Interviewer: The target is bacterial phosphopantetheine adenylyltransferase, with this sequence: MKTALVPGSFDPITAGHVDIIKRAATLFDHVVVAVLTNSKKQPLFSTVERKELIRTSLEGVENVSVEAFDGLLMDIAKQKDAVAIVKGLRSVTDFEYEAAMSSMNQAIDPSIQTVFLQTDPALSFVSSSIVKEVAKYEALPENLVPPHVADALRAKFADK

The starting minibinder is: DDDDDNKIYLYGEYEYEDGQKVVYIDFEPKSKSKKVKKKIEEIKEKLAKILSKNPNVKYDFSVQ

Backbone model:
Amino acid sequence: MKTALVPGSFDPITAGHVDIIKRAATLFDHVVVAVLTNSKKQPLFSTVERKELIRTSLEGVENVSVEAFDGLLMDIAKQKDAVAIVKGLRSVTDFEYEAAMSSMNQAIDPSIQTVFLQTDPALSFVSSSIVKEVAKYEALPENLVPPHVADALRAKFADK
Amino acid sequence: DDDDDNKIYLYGEYEYEDGQKVVYIDFEPKSKSKKVKKKIEEIKEKLAKILSKNPNVKYDFSVQ
């Protein structure tokens, strides 16, 4: 059985994340979406909210689970017996530093691999930061996030 | 795989802050030994060279 981790802050999950997670789910027997909770930033959504938004976004994908973690990613990978960490690539410029980190991880600890999946080019500009910024000004276009995520964003900023 | 105390993992995410791309890079060492700390500094230097090729990107290193 081959398990992959898809790590991130997911504050919130975007259409780009959904694309990468679904494609990872076709390549591995199981995918753990690992919500990392040790960011120095104050998140817009609570850990509970982020998990629920992700879970709803992935309804119908049978081999995916969502868990929050407050610890080292390396320890999470061992706990889940993961063979790979899957990351999405949105642009060629992001690849340069991602490849550098992957190469250094491989040289330091070859026990787990990083697998890169190219994000759908139509979604390459989508990030949680951009989505939050656009939603703040009540200008969130359709299809950048799942519909229930768009509703949650509007509710957060309506609550001023 | 027999020297687990010397293992370090690197994880990164990026954000846009006021039109500025900031790459946050976390070092996740298994130990805090002097050997591991020295290795972290060597890796920081290598990454800084790569990241500095793009002057529109800032970066922030941290150790978990």
């Amino acid at each position: 059985m081959k398990t992959a981790l898809v790590p991130g802050s997911f504050d919130p999950i975007t259409a780009g994340h959904v694309d990468i997670i679904k494609r990872a789910a076709t390549l591995f027997d199981h995918v753990v979406v690992a919500v990392l909770t040790n960011s120095k930033k104050q998140p817009l959504f609570s850990t509970v909210e982020r998990k629920e938004l992700i879970r709803t976004s992935l309804e119908g994908v049978e081999n995916v689970s969502v868990e929050a973690f407050d610890g080292l990613l390396m320890d999470i990978a061992k706990q889940k017996d993961a063979v790979a960490i899957v990351k999405g690539l949105r642009s060629v410029t992001d690849f340069e530093y991602e490849a550098a980190m992957s190469s250094m991880n491989q040289a330091i600890d070859p026990s787990i691999q990083t697998v890169f999946l190219q994000t759908d080019p139509a979604l390459s500009f989508v990030s949680s930061s951009i989505v939050k910024e656009v939603a703040k000004y009540e200008a969130l276009p359709e299809n950048l996030v799942p519909p229930h995520v768009a509703d949650a964003l509007r509710a957060k900023f309506a609550d001023k | 795989d027999d020297d687990d105390d010397n293992k370090i993992y690197l994880y990164g995410e990026y954000e846009y802050e006021d039109g500025q791309k900031v790459v946050y890079i976390d070092f996740e060492p298994k130990s805090k030994s002097k050997k591991v700390k020295k290795k972290i500094e060597e890796i920081k230097e290598k990454l800084a060279k790569i990241l500095s090729k793009n002057p529109n990107v800032k970066y922030d290193f941290s150790v978990q």

Designer: Nothing here has been assayed; every structure and every effect on binding is a model's prediction.

Interviewer: What does Y14M do in the binder's first strand?

Designer: Predicted affinity rises. The tyrosine lies against target R90 and D94, hydrogen bonding to R90. Methionine instead packs against target Y97, with a backbone hydrogen bond there too. A flexible, nonpolar side chain may suit that aromatic surface, even though binder K21 loses its salt bridge to target D94. This variant becomes the incumbent.

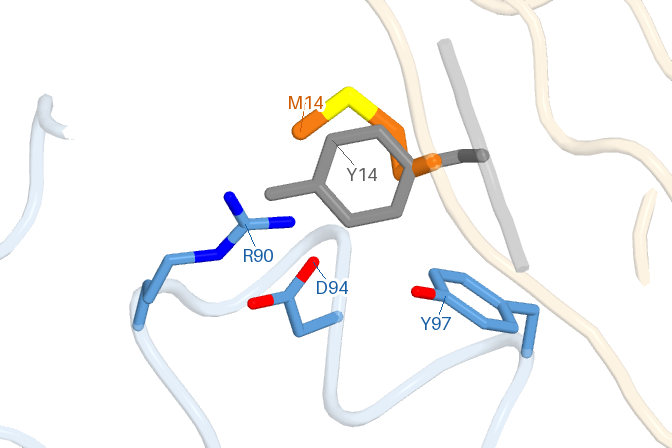
Y14M near target R90, D94 and Y97, with the old side chain gray, the new one orange and target residues blue. The close-ups each come from a single predicted structure, whose polar contacts are dashed; the discussion ignores those that don't recur across predictions.

Interviewer: What about I8L/Y9R/V23I/E28R?

Designer: It is predicted to bind far worse, with no reliable placement on the target. In the incumbent, binder Y9 nestles among target L73, M74, I85 and N105, and binder E28 lies against target L72 and L73. Arginines could be costly in such largely nonpolar surroundings, but the simultaneous changes prevent singling one out.

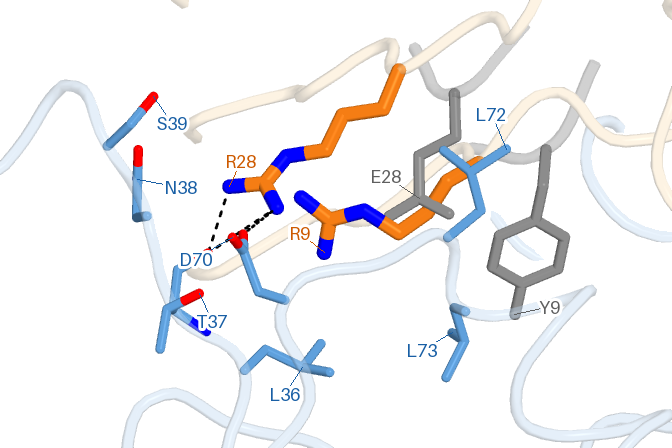
Y9R and E28R, with target residues including L36, N38, L72 and L73.

Interviewer: How does E28Q/Q64M compare?

Designer: It outperforms the incumbent in silico and replaces it. On the binder's second strand, Q28 sheds a charge while keeping the hydrogen bond to target L73's backbone. At the binder's C terminus, M64 trades a hydrogen bond to target N38 for broader packing across N38, G71 and L72. Both plausibly suit this leucine patch, though their contributions can't be separated.

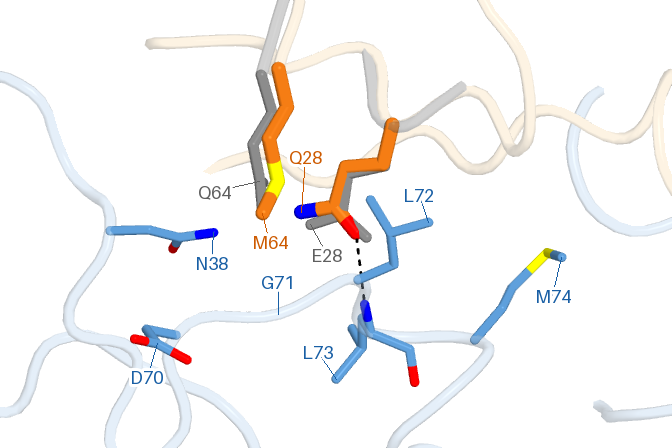
Q64M and E28Q beside target N38, G71, L72 and L73.

Interviewer: And Y16D/I43F?

Designer: Predicted affinity falls sharply, and the model finds no convincing complex. Binder Y16, on the first strand, normally rests on target I130 and makes a backbone hydrogen bond to S129, while I43, on the binder's helix, meets target M104. Without a dependable structure, the cause stays unclear.

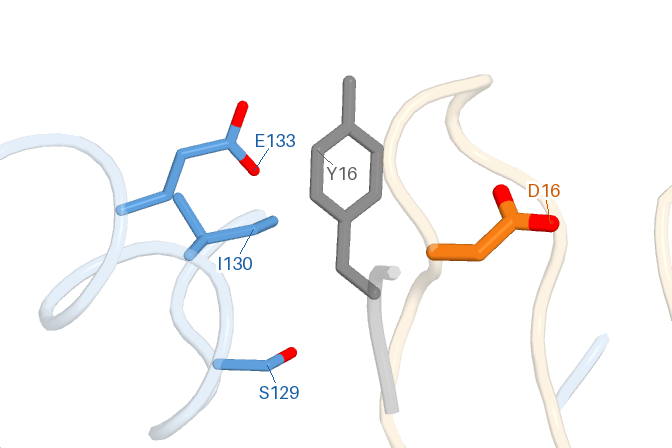
Y16D laid onto the earlier design's pose, near target S129, I130 and E133.

Interviewer: What happens with G12S/Y16D?

Designer: The predicted effect is strongly negative, again without a trustworthy binding mode. Binder G12 makes a backbone hydrogen bond to target K87, and even a small side chain might crowd that close approach. The tyrosine at 16 goes too, so serine's role is uncertain.

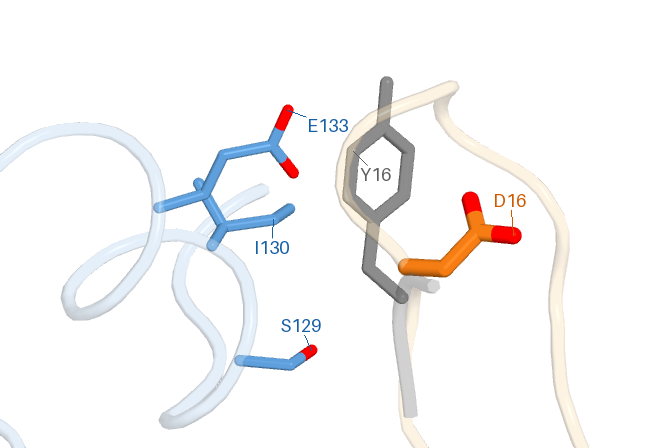
Y16D from this variant, overlaid on the earlier design's pose beside target S129, I130 and E133.

Interviewer: How does I8P/K30V fare in the binder's loops?

Designer: It underperforms badly in silico and has no settled position on the target. Binder I8 only grazes target M74, N105 and I108, but proline could distort the entry to the first strand. Valine at 30 cannot make lysine's salt bridge to target D75. Either might contribute.

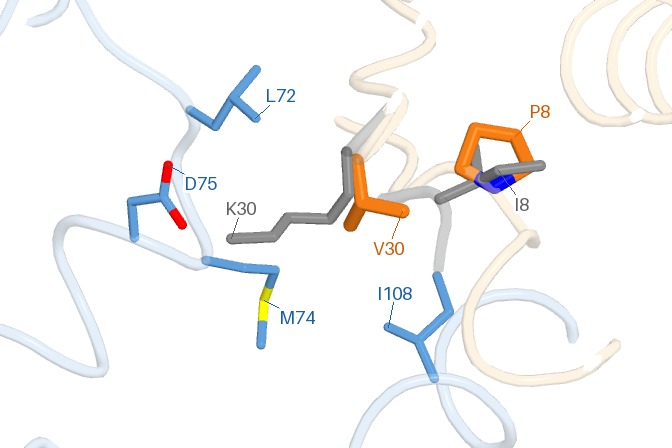
I8P and K30V, with target L72, M74, D75 and I108.

Interviewer: What comes of K30P/K49E/L51F/M64Q?

Designer: This variant is predicted to bind much worse, and its placement is unreliable. It removes the lysine that pairs with target D75, enlarges the helix leucine against target Y97, and gives up the methionine lying across target N38, G71 and L72. Binder K49 has no consistent target contact to lose. The blame can't be apportioned.

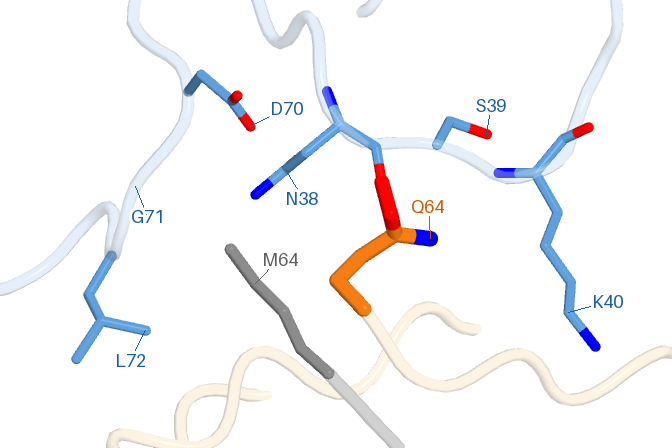
M64Q, with target residues including N38, G71 and L72.

Interviewer: And L47Y/I50W on the binder's helix?

Designer: Predicted affinity falls steeply, with no credible complex. Binder L47 fits against target A100 and M104, and binder I50 just brushes M104. Two bulky aromatics may be more than the space between the helices can hold.

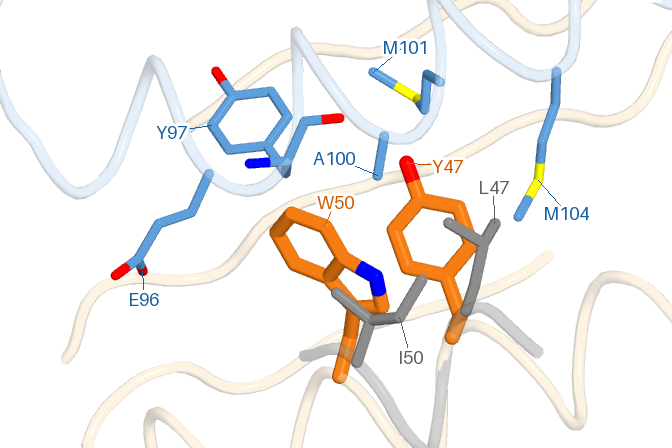
L47Y and I50W laid onto the earlier design's pose, facing target Y97, A100, M101 and M104.

Interviewer: What does D3E do?

Designer: The predicted effect is about neutral, so the incumbent stays. Neither acid holds a lasting target contact from this N-terminal loop, and the charge is preserved. Binder K7 loses its packing against target I108 at no evident cost.

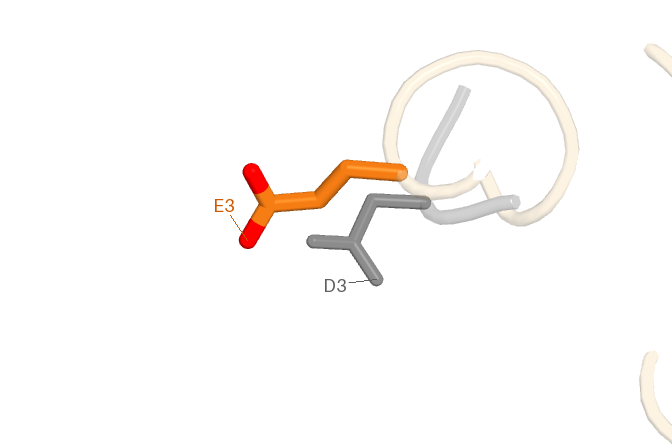
D3E, with no target residue close enough to be drawn.

Interviewer: How about L10M/E15L/K30I/N54M?

Designer: It underperforms by a wide margin in silico. Binder M10 keeps the backbone hydrogen bond to target N105 but loses leucine's packing against M101. Binder L15 and I30 forfeit salt bridges to target K41 and D75, respectively. Binder M54 gains packing on target T93 and Y97, and binder L47 reaches target M101, but these apparently don't compensate. Nonpolar side chains seem poor partners for those charged sites.

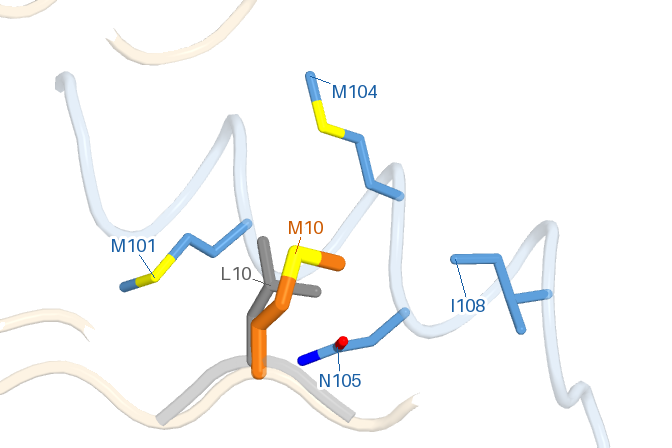
L10M beside target M101, M104, N105 and I108.

Interviewer: What is the prediction for Y16D/K21L/P29A/I43F?

Designer: It is predicted to bind better and becomes the incumbent. Binder D16 forms a salt bridge with target R90 and a hydrogen bond with S127, while still touching I130. On the second strand, binder L21 packs against target Y97, where lysine only skimmed T93. Binder F43 spans target M104 and I108, and binder A29, like the proline, hardly meets target L72. Binder M14 also gains contact with target D94 and E98.

Interviewer: How does that square with Y16D/I43F alone?

Designer: That pair fares far worse on the same background, so K21L, P29A or both make the difference. Leucine's new packing may steady the strands, or replacing proline may relax the backbone. A change's value can depend on its company.

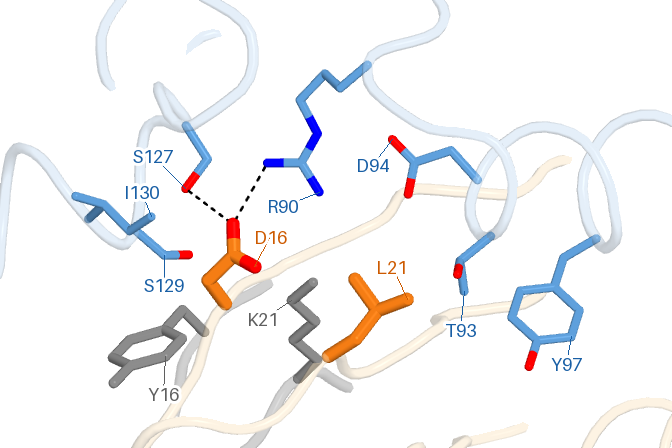
Y16D and K21L, with target residues including R90, Y97, S127 and I130.

Interviewer: What about I8L/L47K?

Designer: The predicted effect is heavily negative. Binder L8 gains packing against target I108, but lysine at 47 abandons leucine's contacts with target M101 and M104. Binder F43 also loses target I108, K46 loses target M104, and D16 loses its hydrogen bond to target S127. A charge facing the methionines is the likelier culprit, although I8L is never tested alone.

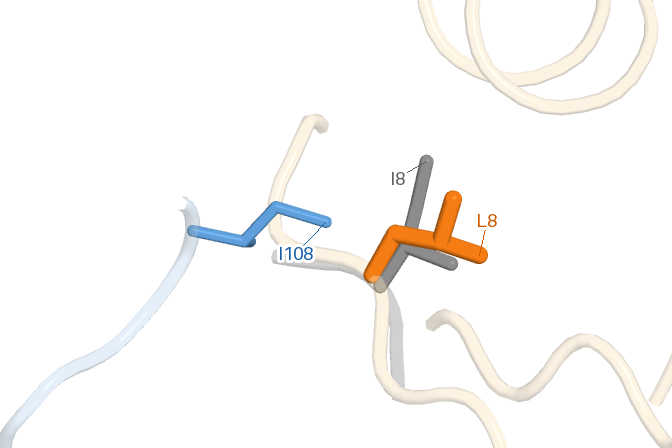
I8L next to target I108.

Interviewer: And I25V/F43L?

Designer: Predicted affinity rises, making this the incumbent. On the second strand, binder V25 still packs against target M101, while binder L43 only grazes target M104 and I108, where phenylalanine sits firmly. The contacts don't explain the gain; smaller side chains might let the binder's sheet and helix settle more comfortably.

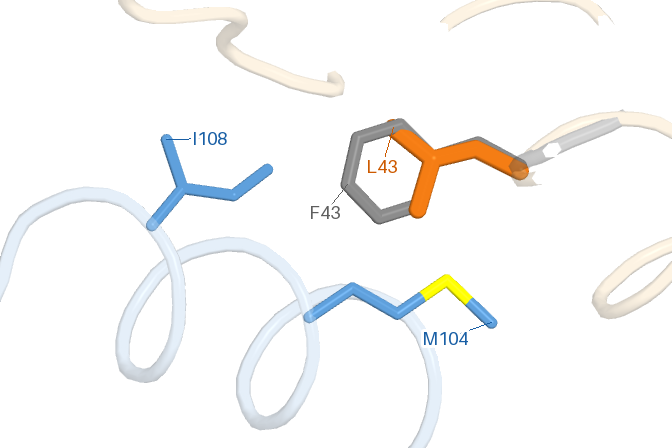
F43L near target M104 and I108.

Interviewer: How does M14F/L51P do?

Designer: It underperforms in silico. Binder F14 touches the same target residues as methionine: D94, Y97 and E98. Binder P51, however, loses leucine's packing against target Y97, and proline tends to disrupt helices. Binder L21 and L47 also lose target Y97 and M101, respectively, while salt bridges to target K41 shift from binder E17 to E13 and E15. That suggests a disturbed nonpolar face, though phenylalanine may share the blame.

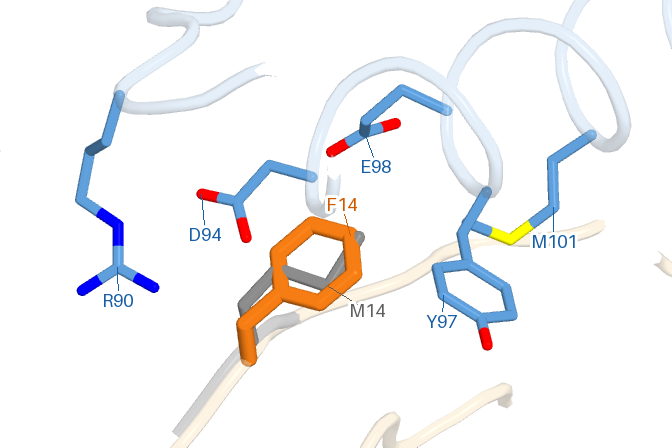
M14F among target R90, D94, Y97, E98 and M101.

Interviewer: What does Y11V/E13D do to the first strand?

Designer: The variant is predicted to bind worse. Binder Y11 reaches target P7, L36 and L73, whereas valine retains only L73. Binder E13 lies against target G8 and hydrogen bonds to S9's side chain and backbone, but aspartate scarcely reaches S9. Both replacements look too short, though neither is tested separately.

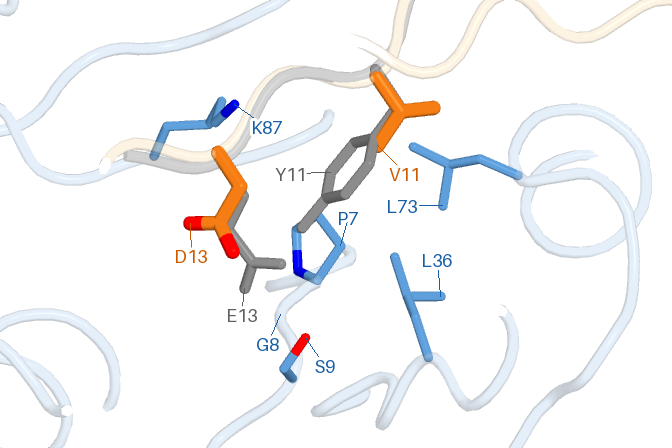
Y11V and E13D, with target residues including P7, G8, S9, L36 and L73.

Interviewer: And D60E on the third strand?

Designer: Predicted affinity is essentially unchanged, and the incumbent stays. Glutamate loses aspartate's salt bridge to target K40, and binder E17 loses its own to target K41. These particular charge pairs appear to contribute little.

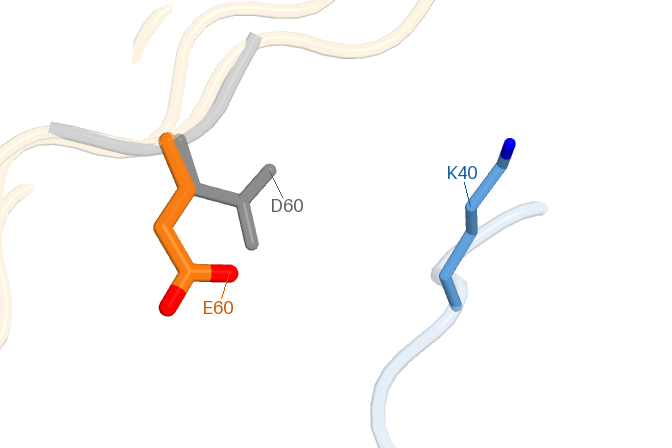
D60E near target K40.

Interviewer: Which design comes out best overall?

Designer: The incumbent carrying Y14M/Y16D/K21L/I25V/E28Q/P29A/I43L/Q64M is predicted to bind far better than the start, with a confidently modelled interface. Its sequence is: DDDDDNKIYLYGEMEDEDGQLVVYVDFQAKSKSKKVKKKIEELKEKLAKILSKNPNVKYDFSVM

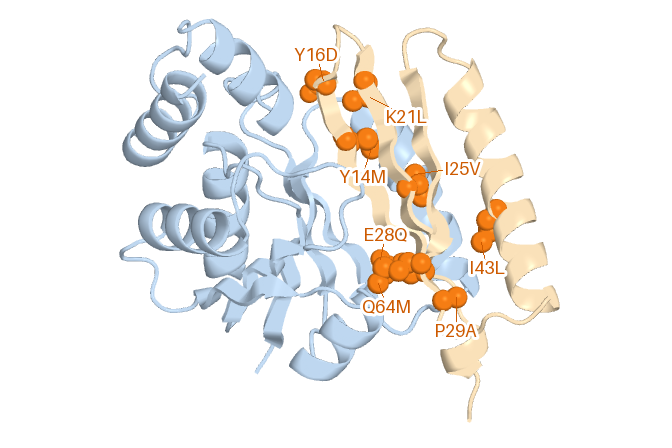
The final complex, with the target pale blue, the binder pale orange and side chains that differ from the start as orange spheres.

Interviewer: What does this target want from a binder?

Designer: The predictions favor a strand anchored by backbone hydrogen bonds from binder L10 and G12 to target N105 and K87. Along it, they favor tyrosines at 9 and 11 around target L73, glutamate at 13 to reach target S9, and methionine at 14 against target Y97.

The target's Y97, A100, M101 and M104 surface appears to want moderately sized nonpolar side chains, supplied by binder L10, L21, V23, V25, L47, I50 and L51. Binder Q28 and M64 together suit the patch around target L72. Among charged partners, the favored design pairs binder K30 with target D75 and binder D16 with target R90, the latter succeeding only in a variant that also brings L21 and A29.

The predictions argue against charges on the nonpolar faces, bulky aromatics at 47 and 50, proline in the helix, and shorter side chains at 11 and 13. Most of these lessons come from combined changes, so they are firmer as patterns than as rules for single positions.